Researcher: The target is 50S ribosomal protein L22 from Thermoproteaceae, or possibly one domain of it.

Target sequence: MPSPLVLHRLLAVRSLALRRGVWFRVRPAARALIDAVIIHLRRGGRVKSPALIDALKRAVEEALSLAAPLRVKAKALGYAIAAKLGITVDEERAIALGIQWINTPKRYRGEMLLTWTVAP

Our first reference is this 66-residue minibinder: SSSEAVEKFILQGDKLAEQKEKAKEELKEAEESGGDKKKIKKLKKKIKILEKAIKKFNKIMSKMIQ

Modelled complex:
Amino acid sequence: MPSPLVLHRLLAVRSLALRRGVWFRVRPAARALIDAVIIHLRRGGRVKSPALIDALKRAVEEALSLAAPLRVKAKALGYAIAAKLGITVDEERAIALGIQWINTPKRYRGEMLLTWTVAP
Amino acid sequence: SSSEAVEKFILQGDKLAEQKEKAKEELKEAEESGGDKKKIKKLKKKIKILEKAIKKFNKIMSKMIQ
Repeated sequence: MPSPLVLHRLLAVRSLALRRGVWFRVRPAARALIDAVIIHLRRGGRVKSPALIDALKRAVEEALSLAAPLRVKAKALGYAIAAKLGITVDEERAIALGIQWINTPKRYRGEMLLTWTVAP
Repeated sequence: SSSEAVEKFILQGDKLAEQKEKAKEELKEAEESGGDKKKIKKLKKKIKILEKAIKKFNKIMSKMIQ
């Protein structure tokens, strides 16, 4: 792909994550990679390594996943948590579990999850 | 392989950032509790070393991209 199109896309992803307040939740090395590639492309460079392209794609996917609408994010989290707990949930219960997990401070998440294993 | 090397490098960057944040939390706790001056000095030095390592990590990443 031409460098100007890739540069524009990376800037848009970064800007979206910043506007949604999630940029700094992206892994530090993933942020560093995105920023380093932006600088490189602005200087007229290209990313040639397939390994670096794959790492960049994963970093972009992480940023976009964090910026996803709350409902979509909550559903994905809810199903993942339910699987770890060994319980079966439908879509609406998955969304509810994910929202509750997001809104529960880290130190209380263990207690919150116990309520789901007893009365899912 | 080159994919394994890049992945290991990326992982090392995240470990450095994690180690720095952990050291900063320990320093904050030691300062707030009126902790041992020797421990506080060691933590500040550790953080400086980690900052230099992260700066070097970012330079290496820039070179790998070129």

What is the site like?

Modeller: It is mostly helical. Target residues Pro28 to Arg43 offer alanines and larger hydrophobic side chains, with Ala51 to Arg58 alongside and Arg27 in a loop. The structures and binding outcomes here are all computed, not measured.

Researcher: The first mutant has S2V and S3W. Both serines, at the binder's N-terminus, graze the target's Ala51.

Modeller: The pair is predicted to be deleterious, and the mutant has no reliable placement. Bulkier hydrophobic groups may fit this exposed edge poorly.

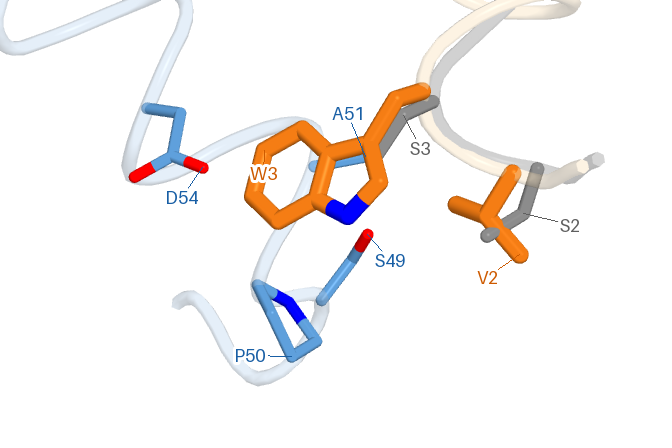
S2V and S3W near target Ala51 and Asp54, with old side chains gray, new ones orange and target residues blue. The close-ups each come from a single predicted structure, whose polar contacts are dashed; only those that persist from model to model count as bonds in the text.

Researcher: What about F57M with M61I, in the binder's second helix? Phe57 rests against target Ala29, and Met61 against Ala32 and Leu33.

Modeller: Predicted binding is reduced, and the pose is uncertain. Losing the ring or adding a branched side chain could each spoil the fit.

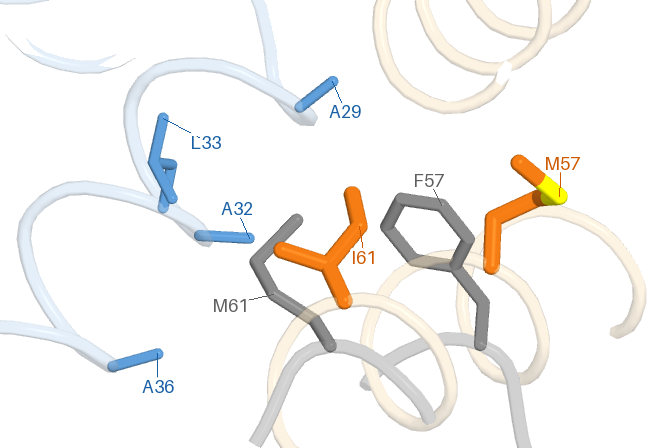
F57M and M61I beside target Ala29, Ala32 and Leu33.

Researcher: And S3G with G13E? In the first helix, Ser3 brushes target Ala51 and Gly13 brushes Ala29.

Modeller: They are predicted to impair binding, with no dependable pose. Glycine could loosen the helix start, or glutamate could crowd the target.

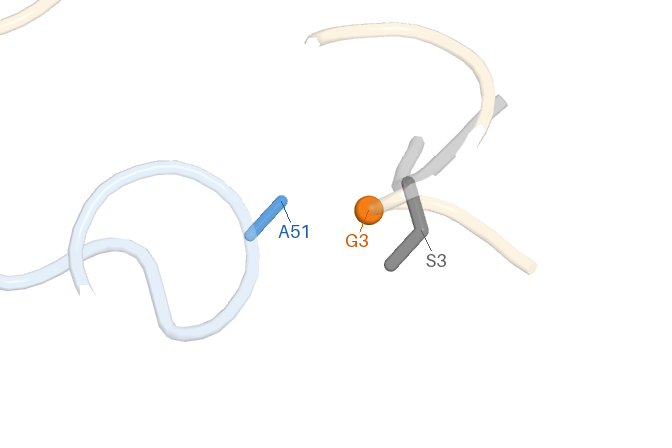
S3G near target Ala51.

Researcher: M64R and Q66N alter the binder's C-terminal end, where Met64 meets target Leu52 and Gln66 meets His40.

Modeller: This mutant is predicted to be deleterious, its position unresolved. Arginine's charge may suit leucine poorly, and asparagine has less reach than glutamine.

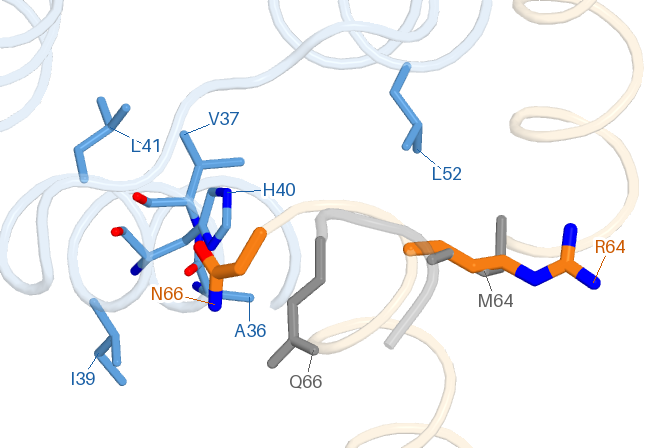
M64R and Q66N near target Leu52 and His40.

Researcher: How do S3K and K59R fare? Ser3 has its light contact with target Ala51, while Lys59, in the second helix, has no steady partner.

Modeller: Predicted binding is improved, so both edits enter the reference. Lys3 lightly touches target Ala51 and Asp54, and Arg59 still has no partner. Attraction to the aspartate may help, though neither edit is tried alone.

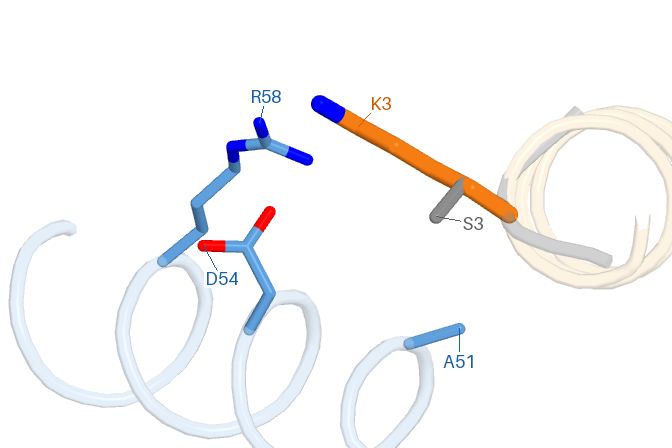
S3K near target Ala51, Asp54 and Arg58.

Researcher: Take K3R with V6F. Lys3 skims target Ala51 and Asp54, and Val6, a helical turn along, nestles against Ala51 and Leu52.

Modeller: They are predicted to impair binding severely, leaving no trustworthy pose. Arginine keeps the charge, so I suspect phenylalanine is too large for valine's space.

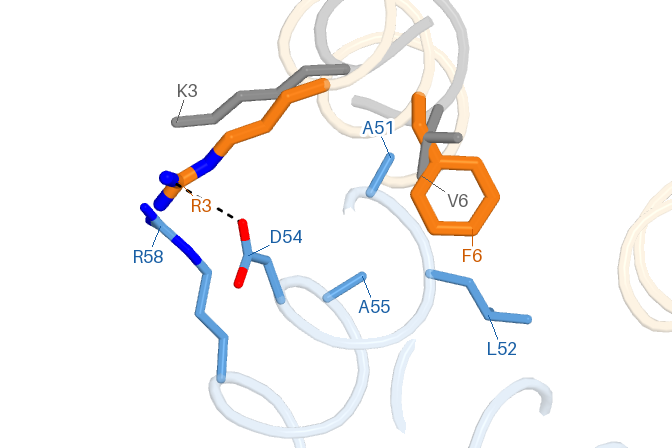
K3R and V6F beside target Ala51, Leu52 and Asp54.

Researcher: What of K3P with D14Y? Lys3 has those same light contacts. Asp14, in the first helix, lies against target Arg27 and Ala29, forming a salt bridge with the former and a hydrogen bond to the latter's backbone.

Modeller: Predicted binding is greatly reduced, and placement is unclear. Tyrosine cannot form that salt bridge, and proline removes the charge near target Asp54, so either could contribute.

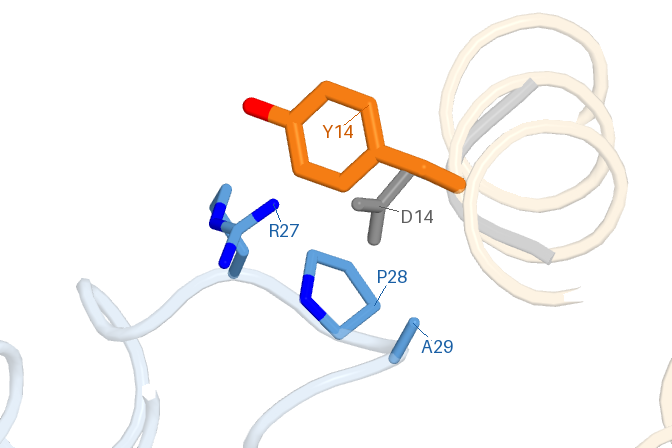
D14Y near target Arg27, Pro28 and Ala29.

Researcher: Next are E7V and Q66I. Glu7, in the first helix, forms a salt bridge with target Arg58, and the terminal Gln66 leans on His40.

Modeller: The combination is predicted to be strongly deleterious, without a settled pose. Both edits replace polar groups with hydrocarbon, and the lost charge pair is one plausible cause.

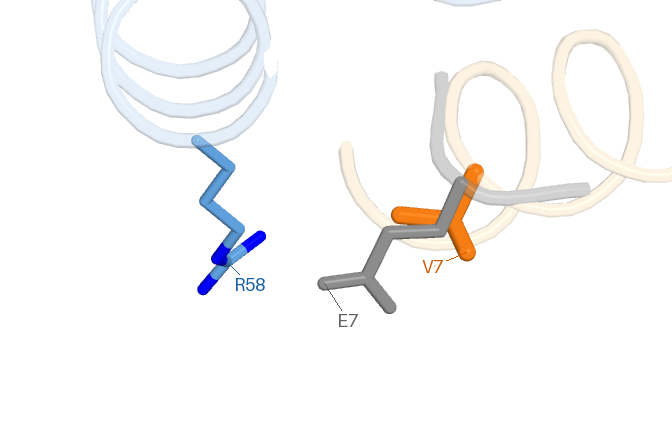
E7V near target Arg58.

Researcher: And N58V with M61R? The binder's Asn58 just reaches target Ala32, while Met61 covers Ala32 and Leu33.

Modeller: Predicted binding falls sharply, and no convincing pose emerges. Arginine would bring charge onto a hydrophobic patch, though valine's weak preference for helices may also matter.

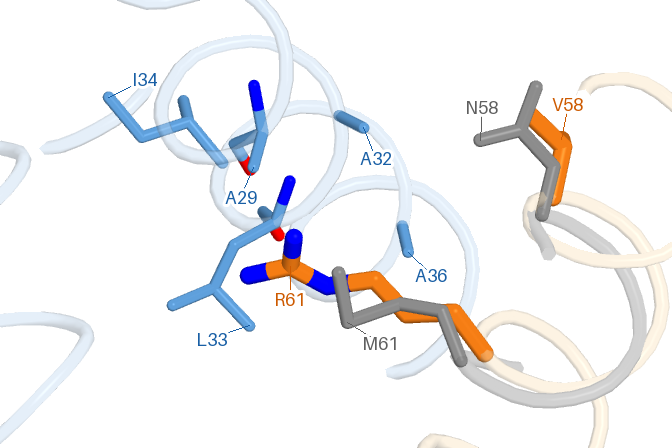
N58V and M61R near target Ala32, Leu33 and Ala36.

Researcher: What does F57M do alone? Phe57 still rests on target Ala29.

Modeller: It is predicted to impair binding greatly, with the pose in doubt. Hydrophobicity alone seems insufficient here: flexible methionine probably cannot replace the ring's broad, rigid face.

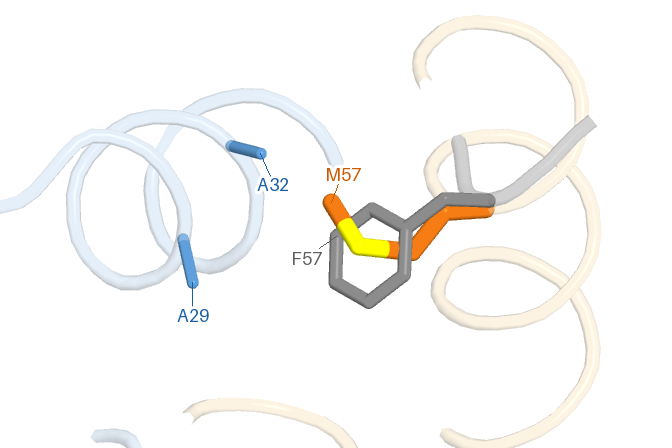
F57M beside target Ala29 and Ala32.

Researcher: Consider S2R with Q66D, at opposite ends of the binder. Ser2 grazes target Ala51, and Gln66 lies against His40.

Modeller: Predicted binding is much reduced, with no secure placement. Arginine may be repelled by this basic target, or aspartate may be too short to retain the histidine contact.

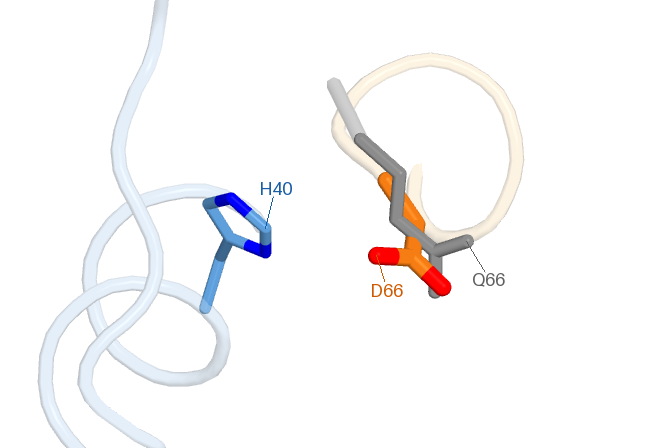
Q66D beside target His40.

Researcher: How about I10V? Ile10, in the first helix, makes only glancing contact with target Arg27 and Ala29.

Modeller: It is predicted to be strongly deleterious, and the pose becomes unreliable. Such light contacts don't explain so large an effect. Isoleucine's extra carbon may support the binder's own packing.

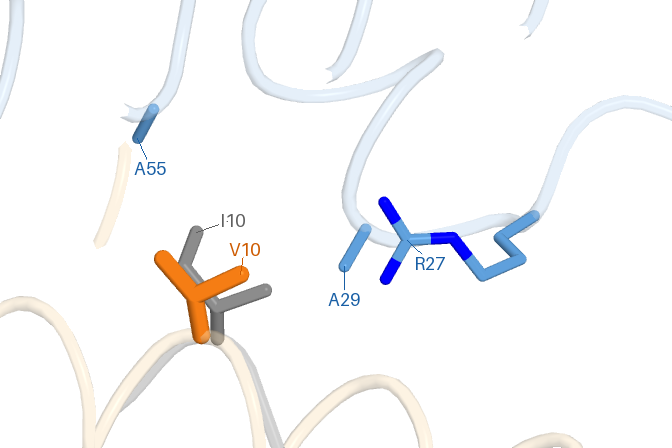
I10V near target Arg27, Ala29 and Ala55.

Researcher: Then F57W, replacing the phenylalanine that faces target Ala29?

Modeller: The edit is predicted to be beneficial and joins the reference. Trp57 spans target Ala29 and Ala32, while the binder's Met61 gives up its Ala32 contact. Small alanines probably leave room for a broad ring, which fits the predicted order of tryptophan, then phenylalanine, then methionine.

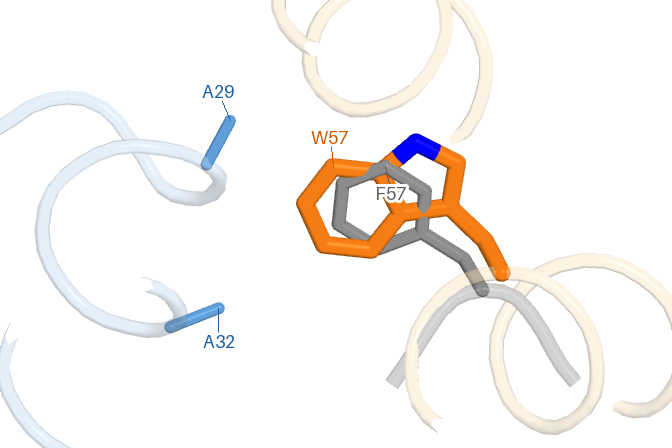
F57W beside target Ala29 and Ala32.

Researcher: What about S1P with S62M? Neither Ser1, at the N-terminus, nor Ser62, in the second helix, steadily touches the target.

Modeller: Together they are predicted to improve binding, and both carry forward. Met62 settles against target Ala36 and Ile39, and Pro1 brushes Ser49 and Ala51. Extending the hydrophobic contact is a likely reason, although proline may contribute.

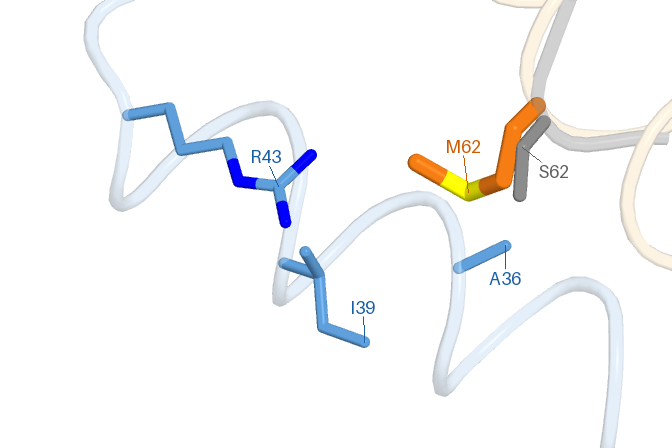
S62M beside target Ala36, Ile39 and Arg43.

Researcher: And A30L with M61L? The binder's Ala30, in the first helix, has no steady target contact, and Met61 now rests only on Leu33.

Modeller: Predicted binding is improved, making this the reference. Leu61 contacts target Ala32, Leu33 and Ala36, while Leu30 stays off the interface. Leucine favors helices and may fill this patch more snugly, but Leu30 could also help indirectly.

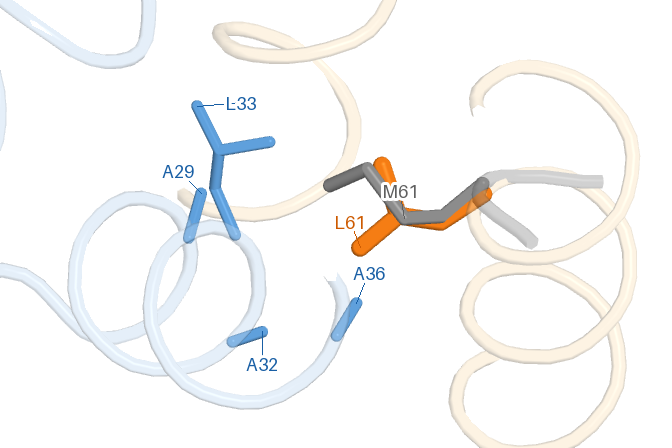
M61L beside target Ala32, Leu33 and Ala36.

Researcher: What happens with D14Q and L61D? Asp14 lies against target Arg27 and Ala29, hydrogen-bonding to the Ala29 backbone, and Leu61 covers Ala32, Leu33 and Ala36.

Modeller: The mutant is predicted to be highly deleterious and lacks a credible pose. Burying aspartate against hydrophobic residues would be costly, and glutamine removes a negative charge beside target Arg27. Their effects can't be separated.

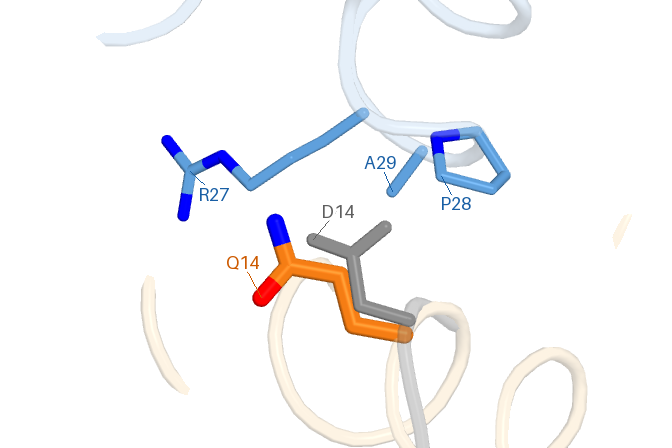
D14Q near target Arg27, Pro28 and Ala29.

Researcher: Which design comes out best overall?

Modeller: The one carrying S1P, S3K, A30L, F57W, K59R, M61L and S62M. Its predicted binding is far better than the starting design's, and its interface is modelled with confidence.

Final sequence: PSKEAVEKFILQGDKLAEQKEKAKEELKELEESGGDKKKIKKLKKKIKILEKAIKKWNRILMKMIQ

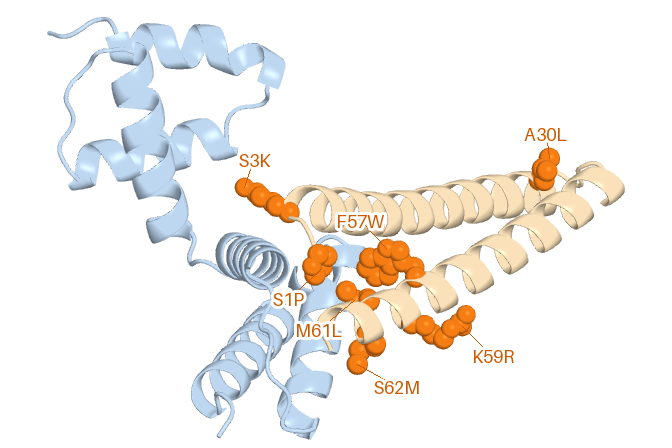
The final complex, with the target pale blue, the binder pale orange and side chains that differ from the start as orange spheres.

Researcher: So what does this target want from a binder?

Modeller: The predictions favor a hydrophobic face along the binder's second helix. That means a large aromatic at position 57, over target Ala29 and Ala32, which is the best isolated evidence. Beside it come Leu61 over target Ala32, Leu33 and Ala36, Met62 against Ala36 and Ile39, and Met64 against Leu52. The binder's Ile65, never edited, covers target Ala36, Val37 and His40, with Gln66 also on His40.

In the first helix, they favor keeping compact Val6 against target Ala51 and Leu52, Ile10 at its full size, and Asp14 beside target Arg27 and the Ala29 backbone. The unedited Ala17 meets target Pro28. Lys3 is less certain, since it ends up near the like charge of target Arg58.

They argue most directly against methionine at binder position 57 and valine at 10. More tentatively, because the evidence comes from paired edits, they disfavor charge at 61 or 64, bulk at 6, and replacing Glu7, Asp14 or Gln66.